# Substitutions in a minibinder against a Luteitalea four-helix bundle protein

A lone phenylalanine is the only aromatic residue in the helical site considered here, on a four-helix bundle protein from Luteitalea. Aliphatic side chains, a cluster of alanines and assorted polar and charged residues make up most of the rest.

Target sequence: MSELPRQDLVARARVFSVRLLKVCEGLFRDPGCSRRFVENLAAAGTAIGQNLSEAQSSMSRRQMAQCYRVALRESREARHSLQIVHDLHKGDASEVAWLAGEANEFIAMLVTSVRRLDEPADRDGSLR

Starting 64-residue minibinder: MTKEEKLKTIEKFESMTLNQIAKYGINQLRAGGDLRFKLMVLKIAFLSESTEEAVERTRKAVLQ

Structure prediction before any mutation:
Amino acid sequence: MSELPRQDLVARARVFSVRLLKVCEGLFRDPGCSRRFVENLAAAGTAIGQNLSEAQSSMSRRQMAQCYRVALRESREARHSLQIVHDLHKGDASEVAWLAGEANEFIAMLVTSVRRLDEPADRDGSLR
Amino acid sequence: MTKEEKLKTIEKFESMTLNQIAKYGINQLRAGGDLRFKLMVLKIAFLSESTEEAVERTRKAVLQ
């Protein structure tokens, strides 16, 4: 129970995804941004929320941990890509900064969540 | 993609959850193809409160 994504975390990821996609729409119109780069950013960033939502319906601790590990990997990829967007001075600077900060927050929370799910058998009542 | 192909894809969404529609959009972004349609699908999947709403909104956007 306590190790499942909280509803507010999933809602937070939905907000991130929508704002990310709006930035990506602008980047697709920028001839200085490769189409593949923007596709990868959009996919990585929206996969964070998609995997957190999938974790909420997981049938086992193992499935939940895998969803969190994927979300963590995607968060790191999104942060890396957003840092590149920032360094190239592309997109709305305040939106890019906000997105990078949120990606950092997802990383921090997911590192903690994955570590707790990987701890030995003295863990308290969660899905098995 | 043609308008007809998009509408046919939207018919497939009728049997999916919102999260499955989002997963479809993510996978299609990584596969390439009609970028504008895929971004629209993702946006609608995250903005809608039900599959029925997402299908209706996507179909409306394709037909306009």

All complexes are modeled, and all binding outcomes are predictions rather than measurements. Each mutant is made from, and compared with, the best design so far, called the incumbent.

## Ser48→Arg

Binder Ser48 lies in a loop and forms a backbone hydrogen bond with target Arg14. Its substitution is predicted to be strongly unfavorable for binding, and the starting design stands. The mutant cannot be placed reliably on the target, possibly because the new arginine brings positive charge close to Arg14.

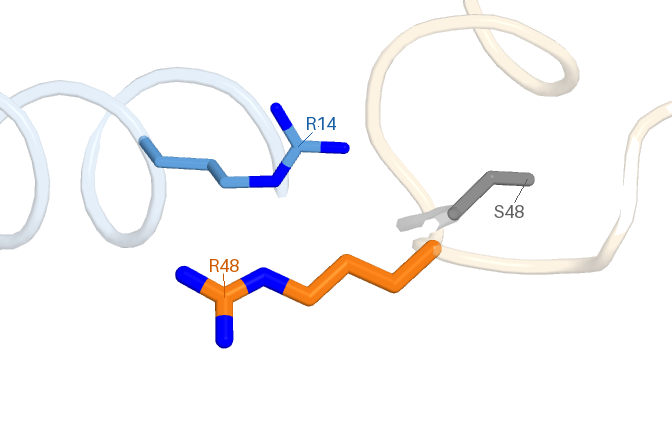
Ser48→Arg beside target Arg14, with the old side chain gray, the new one orange and the target residue blue. These views use one predicted model apiece and draw its polar contacts as dashes; the text follows the consensus of the predictions, so the two can differ.

## Lys23→Arg, Ile26→Leu and Leu29→Phe

Along binder helix 2, Lys23 contacts target Gln50, Ile26 covers target Ala43, Thr46, Ala47 and Gln50, and Leu29 meets target Ala42 and Ala43. This mutant's predicted affinity is far lower than the incumbent's. No dependable complex emerges. The alanine-rich surface may demand a close steric fit, although no single substitution can be blamed.

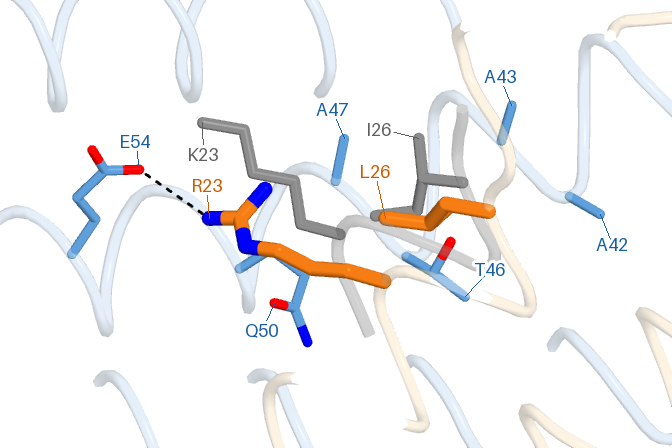
Ile26→Leu and Lys23→Arg with target Ala42, Ala43, Thr46, Ala47, Gln50 and Glu54.

## Leu35→Phe

Leu35, in binder helix 3, rests against target Phe28, Arg35 and Glu39. Computed affinity improves, and the mutant becomes the incumbent. Phe35 contacts target Phe28, Val38 and Glu39, while binder Leu39 gains contact with target Leu21. The larger ring plausibly fills this hydrophobic patch better and gives Phe28 an aromatic partner.

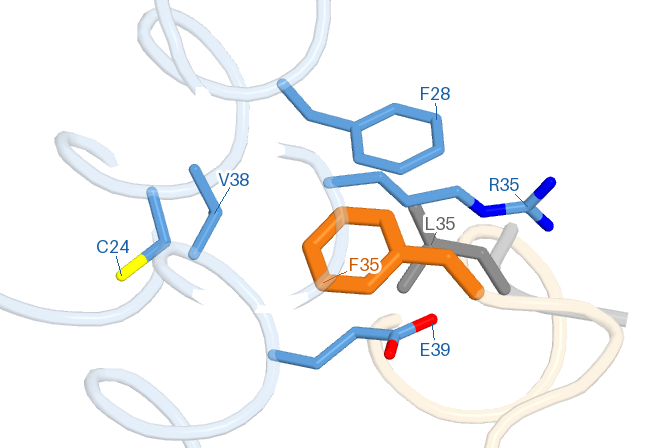
Leu35→Phe among target Cys24, Phe28, Arg35, Val38 and Glu39.

## Ala22→Ile

Ala22, in binder helix 2, only grazes target Gln50. After the substitution, the binder is expected to bind about as before, so alanine stays. Ile22 lies against Gln50, but binder Arg30 loses a salt bridge to target Glu77, and the two effects may cancel.

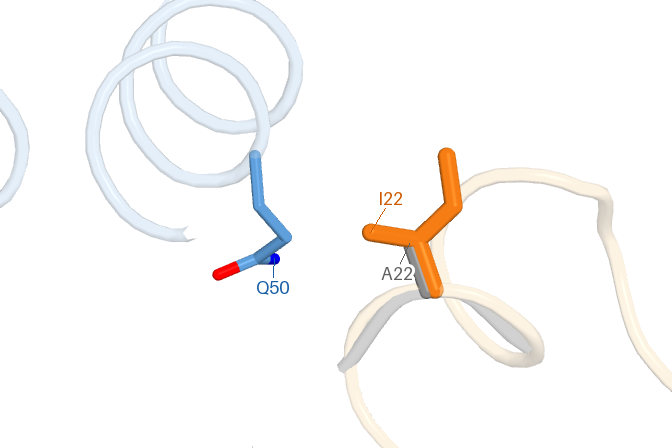
Ala22→Ile beside target Gln50.

## Ala22→Ile, Phe35→Leu and Leu47→Glu

Binder Ala22 skims target Gln50, and Phe35 occupies the target's Phe28 patch. Leu47, in binder helix 3, touches target Val18 and makes a backbone hydrogen bond with target Arg14. The combination is predicted to be unfavorable and is dropped.

Glu47 keeps the Val18 contact and forms a salt bridge with target Lys22, Leu35 stays on the patch, and Ile22 hardly reaches Gln50. Binder Asn19 loses its hold on Gln50, and binder Phe46 its packing against Arg14. These losses and the missing ring may outweigh the new ion pair.

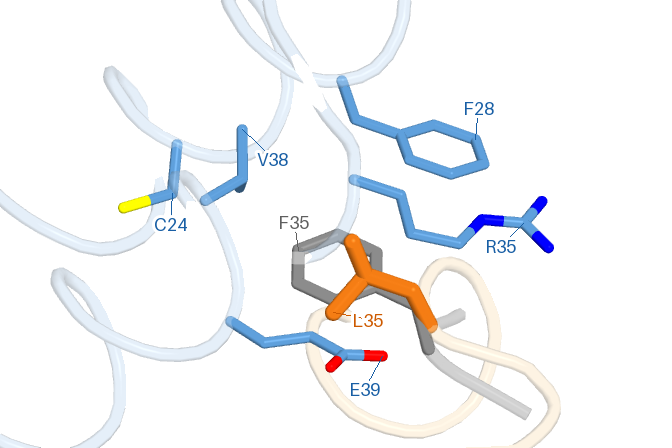
Phe35→Leu with target Phe28, Arg35, Val38 and Glu39.

## Phe35→Leu, Arg36→Glu and Thr58→Met

In binder helix 3, Phe35 sits against target Phe28 and Arg36 brushes it, while Thr58 in helix 4 has no persistent target contact. Predicted affinity seems about the same as that of the incumbent, which is retained.

Leu35 and Glu36 both contact Phe28, and Met58 remains unengaged. Binder Phe46 gains target Val18 and Leu21, whereas binder Asn19 and Ile26 lose target Gln50 and Ala43, respectively. The gains may offset the smaller residue at position 35.

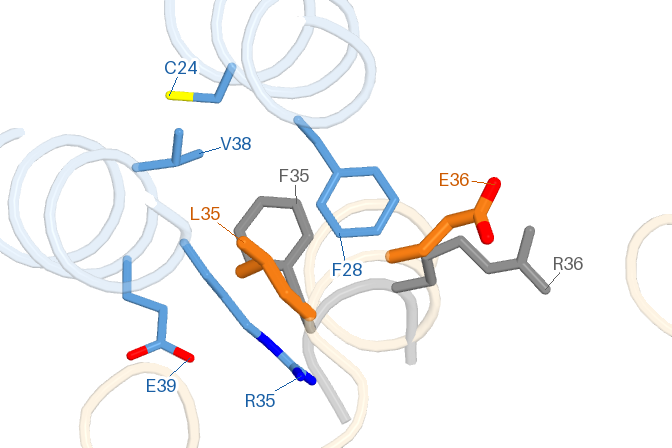
Phe35→Leu and Arg36→Glu near target Phe28, Arg35, Val38 and Glu39.

## Ile26→Thr

Binder Ile26 spans target Ala43, Thr46, Ala47 and Gln50. Computed affinity declines steeply from the incumbent's. Thr26 keeps both alanine contacts and hydrogen-bonds to Thr46 and Gln50, but binder Asn19 and Lys23 lose their contacts with Gln50. The new hydrogen bonds, which compete with water, probably cannot repay the lost packing.

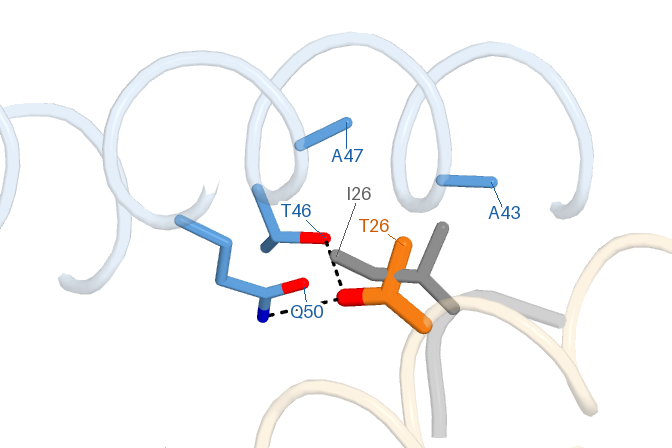
Ile26→Thr against target Ala43, Thr46, Ala47 and Gln50.

## Glu49→Met

Binder loop residue Glu49 makes only marginal contact with target Arg14. After the substitution, the binder is expected to bind much more loosely. Met49 finds no stable partner. Although binder Phe35 gains target Cys24, binder Asn19 loses target Gln50 and binder Arg30 loses target Glu77. Glutamate may attract Arg14 at a distance, but local contacts do not explain so large an effect.

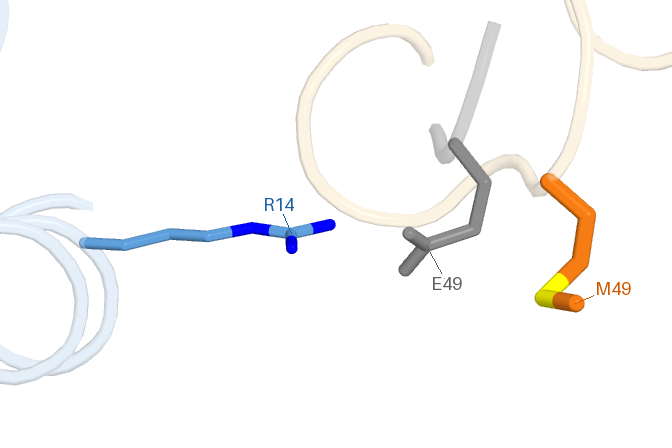
Glu49→Met near target Arg14.

## Leu29→Ala

Binder Leu29 covers target Ala42 and Ala43 and makes a backbone hydrogen bond with target Arg36. Truncation is predicted to be highly unfavorable. No reliable binding mode remains, presumably because a methyl group cannot reach across to the target's equally short alanines.

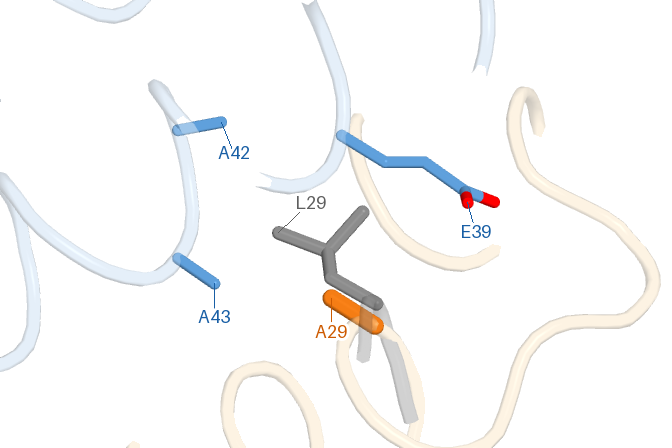
Leu29→Ala opposite target Glu39, Ala42 and Ala43.

## Ala22→Arg, Phe35→Val and Leu39→Ile

Binder Ala22 borders target Gln50, Phe35 covers the target's Phe28 patch, and Leu39 in helix 3 meets target Leu21 and Glu25. The mutant's modeled affinity is far lower than the incumbent's, and its placement is uncertain. Two β-branched residues could weaken helix 3 and its packing, or the arginine could crowd Gln50.

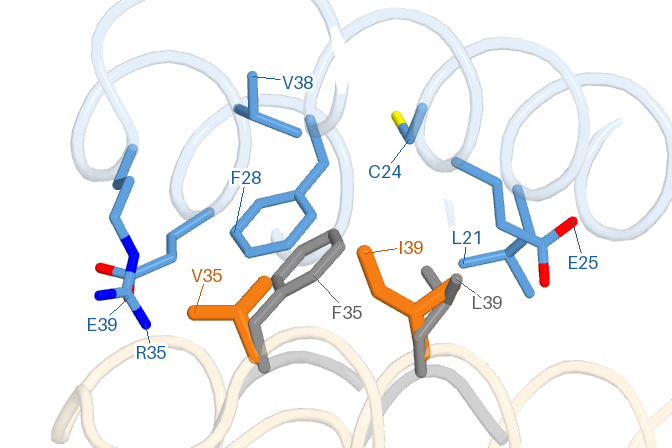
Phe35→Val and Leu39→Ile with target Leu21, Glu25, Phe28, Val38 and Glu39.

## Lys23→Arg, Leu29→Tyr and Glu49→Ala

Binder Lys23 touches target Gln50 and pairs with target Glu54. Binder Leu29 lies over target Ala42 and Ala43, and binder Glu49 grazes target Arg14. Predicted affinity falls sharply from the incumbent's, and no trustworthy complex results. An aromatic ring may be too bulky at position 29, but both mutants carrying one also carry Arg23, and this one removes Glu49 as well.

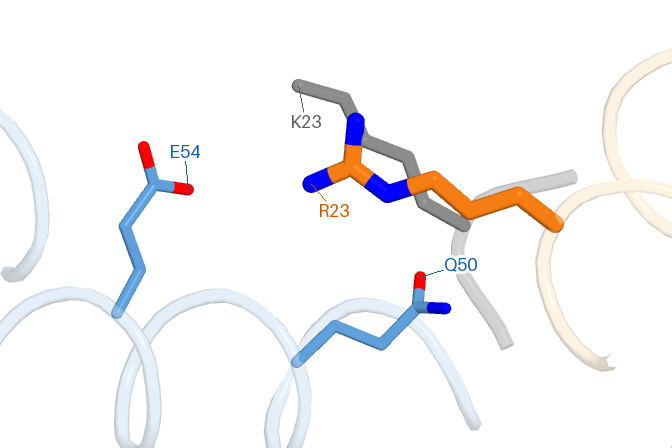
Lys23→Arg beside target Gln50 and Glu54.

## Arg30→Leu, Gly33→Ala and Phe46→Asp

Arg30, in binder helix 2, forms salt bridges with target Glu74 and Glu77, touches Ala43 and makes a backbone hydrogen bond with target Arg36. Binder loop residue Gly33 makes one with target Arg35. Phe46, in binder helix 3, makes another with target Arg14 and lies against Arg14, Ser17 and Thr46.

After these substitutions, the binder is expected to bind far more loosely. Its position on the target is unresolved. Lost ion pairs, a more constrained loop and a carboxylate in place of a ring could each contribute.

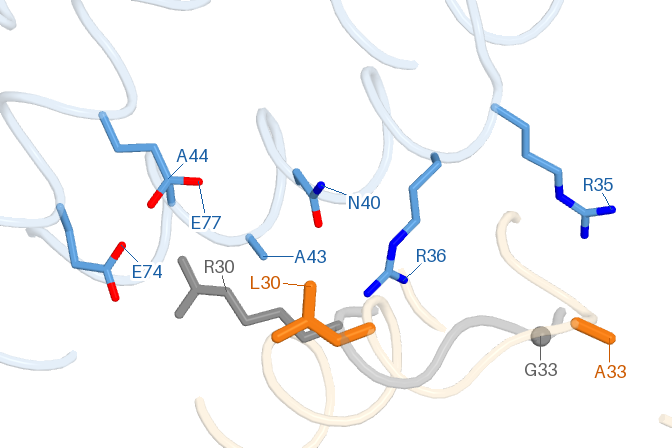
Arg30→Leu and Gly33→Ala, overlaid on the incumbent's pose, with target Arg35, Arg36, Ala43, Glu74 and Glu77.

## Phe46→His

Here binder Phe46, which rests on target Arg14, Ser17 and Thr46, changes alone. The substitution is predicted to be unfavorable. His46 preserves the backbone hydrogen bond to Arg14 and the Ser17 and Thr46 contacts, but no longer packs against Arg14. A smaller, more polar ring probably covers this surface less well.

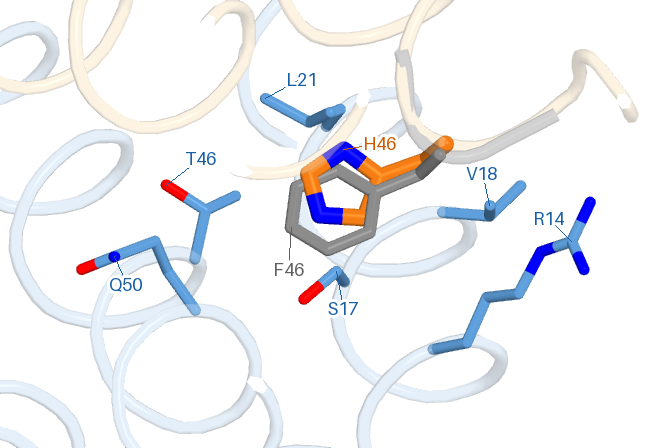
Phe46→His with target Arg14, Ser17, Val18, Leu21 and Thr46.

## Leu39→Arg, Leu42→Phe and Lys43→Arg

These three residues of binder helix 3 converge on target Leu21. Leu39 and Lys43 also touch target Glu25, the lysine forming a salt bridge. Compared with the incumbent, the mutant has far lower predicted affinity. It adopts no convincing bound arrangement, perhaps because added charge and bulk disrupt the nonpolar cluster around Leu21.

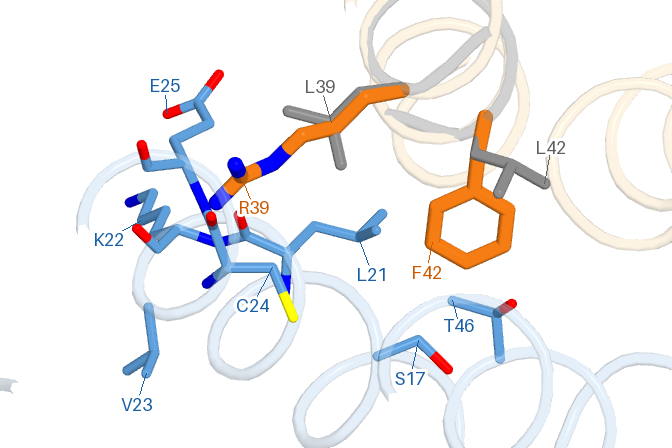
Leu39→Arg and Leu42→Phe, overlaid on the incumbent's pose, with target Ser17, Leu21, Glu25 and Thr46.

## Ala22→Phe

Binder Ala22 lies just within reach of target Gln50. Computed affinity shows a large decline from the incumbent's, and the mutant cannot be positioned with confidence. Since isoleucine is tolerated here, the space seems to admit moderate bulk but not a rigid ring.

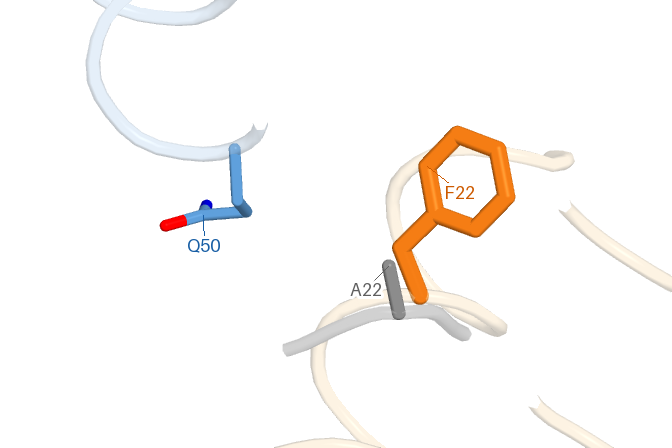
Ala22→Phe beside target Gln50.

## Leu7→Tyr, Glu14→Arg and Phe35→Leu

Leu7 and Glu14, in binder helix 1, have no sustained target contact, whereas binder Phe35 meets target Phe28, Val38 and Glu39. The combination is predicted to be unfavorable.

The helix 1 positions stay unengaged, and Leu35 touches target Arg35 in place of Val38. Binder Leu39 loses target Leu21 and Glu25, and binder Lys43 also loses Leu21. Removing the ring is a likely contributor, given its benefit as a single substitution.

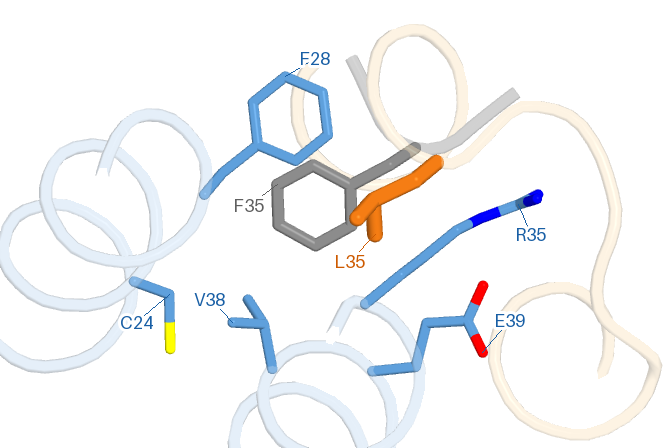
Phe35→Leu among target Cys24, Phe28, Arg35, Val38 and Glu39.

## Lys38→Tyr, Leu47→Glu and Leu63→Asn

Binder Lys38 in helix 3 and Leu63 in helix 4 make no lasting target contact. Binder Leu47 touches target Val18 and has a backbone hydrogen bond with target Arg14. After these substitutions, the binder is expected to bind far more tightly, and all three pass into the new incumbent.

Tyr38 and Asn63 stay off the interface, and Glu47 only brushes Arg14 and Val18. Binder Phe35 gains target Cys24, while binder Lys23 loses its bridge to target Glu54 and binder Lys43 its packing against target Leu21 and Glu25. These contacts do not explain the gain. Effects on the binder's fold or on longer-range electrostatics are possible, but no substitution is isolated, and Glu47 also appears in an earlier mutant with lower predicted affinity.

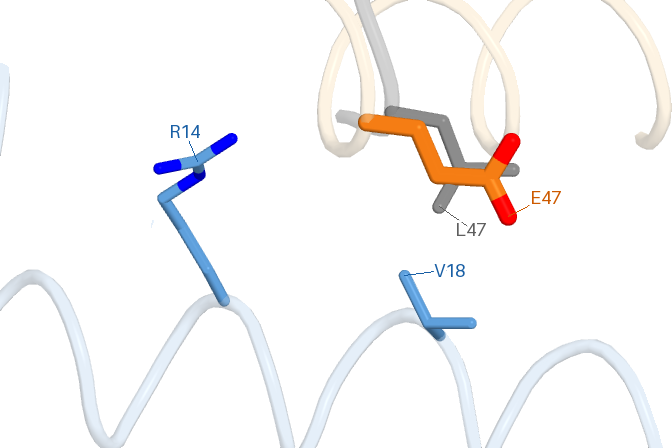
Leu47→Glu near target Arg14 and Val18.

## Ile26→Val, Phe35→His and Glu47→Asn

Binder Ile26 covers target Ala43, Thr46, Ala47 and Gln50, and binder Phe35 covers target Cys24, Phe28, Val38 and Glu39. Binder Glu47 skims target Arg14 and Val18. The mutant's predicted affinity is lower than the incumbent's.

Val26 no longer reaches Gln50, His35 retains only Phe28, and Asn47 just grazes Val18. Binder Leu39 shifts from target Leu21 to Phe28, and binder Lys43 gains Leu21 and a salt bridge with target Glu25. Reduced nonpolar coverage at positions 26 and 35 plausibly outweighs these additions.

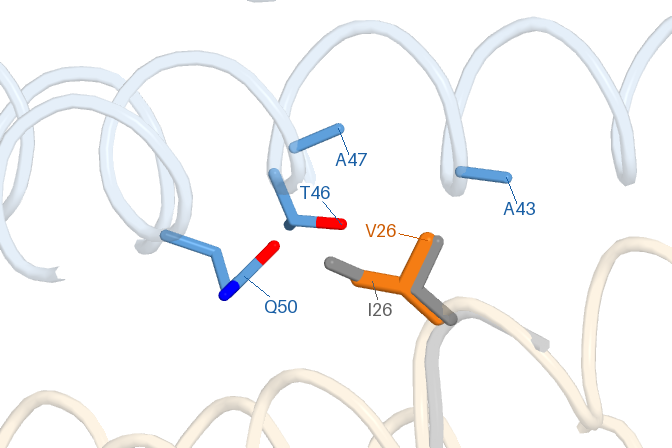
Ile26→Val against target Ala43, Thr46, Ala47 and Gln50.

## Asn19→Tyr

Asn19, in binder helix 2, lies against target Gln50 and hydrogen-bonds to its backbone. Modeled affinity declines, and the incumbent stands. Tyr19 instead contacts target Ser53, Glu54 and Ser57, while binder Ala22 settles against Gln50. The broader contact apparently does not replace the short amide's hydrogen bond.

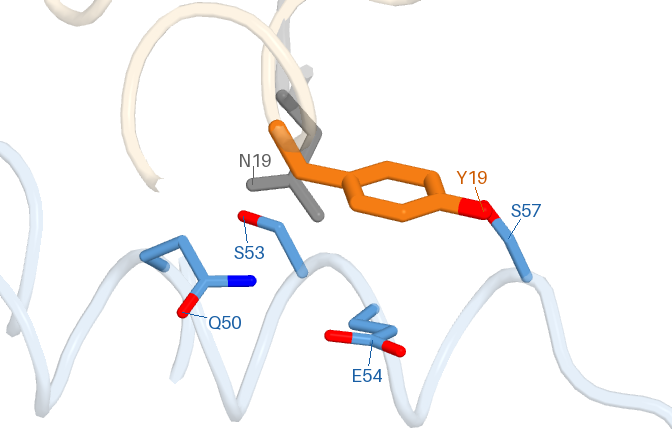
Asn19→Tyr with target Gln50, Ser53, Glu54 and Ser57.

## The resulting design

The best design overall carries Leu35→Phe, Lys38→Tyr, Leu47→Glu and Leu63→Asn. It is predicted to bind far better than the starting design, and its interface is modeled with confidence.

Final sequence: MTKEEKLKTIEKFESMTLNQIAKYGINQLRAGGDFRFYLMVLKIAFESESTEEAVERTRKAVNQ

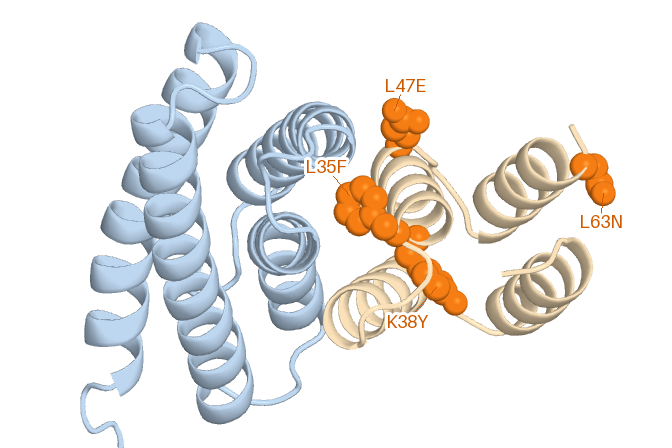
The final complex, with the target pale blue, the binder pale orange and the side chains that differ from the start as orange spheres.

## What the target wants from a binder

The predictions favor two binder helices with closely fitted nonpolar side chains. On helix 2, Ile26 and Leu29 cover the target's alanine cluster. On helix 3, Phe35 meets the patch around target Phe28, Leu39 and Leu42 contact target Leu21, and Phe46 lies against target Arg14, Ser17, Thr46 and Gly49.

Polar contacts flank this core. The favored design keeps Asn19 bonded to the backbone of target Gln50 and Arg30 paired with target Glu74 and Glu77, although Arg30, like Leu39 and Leu42, is never varied alone. It also keeps Ser48 and Glu49 in the loop near target Arg14. Binder Tyr38, Glu47 and Asn63 are supported only as a set.

The predictions disfavor threonine at binder position 26, truncation at 29, histidine at 46, aromatic rings at 19 or 22, arginine at 48, methionine at 49 and, in most settings, a smaller side chain at 35. A new hydrogen bond or salt bridge does not raise predicted affinity in the mutants where it comes with the loss of established packing.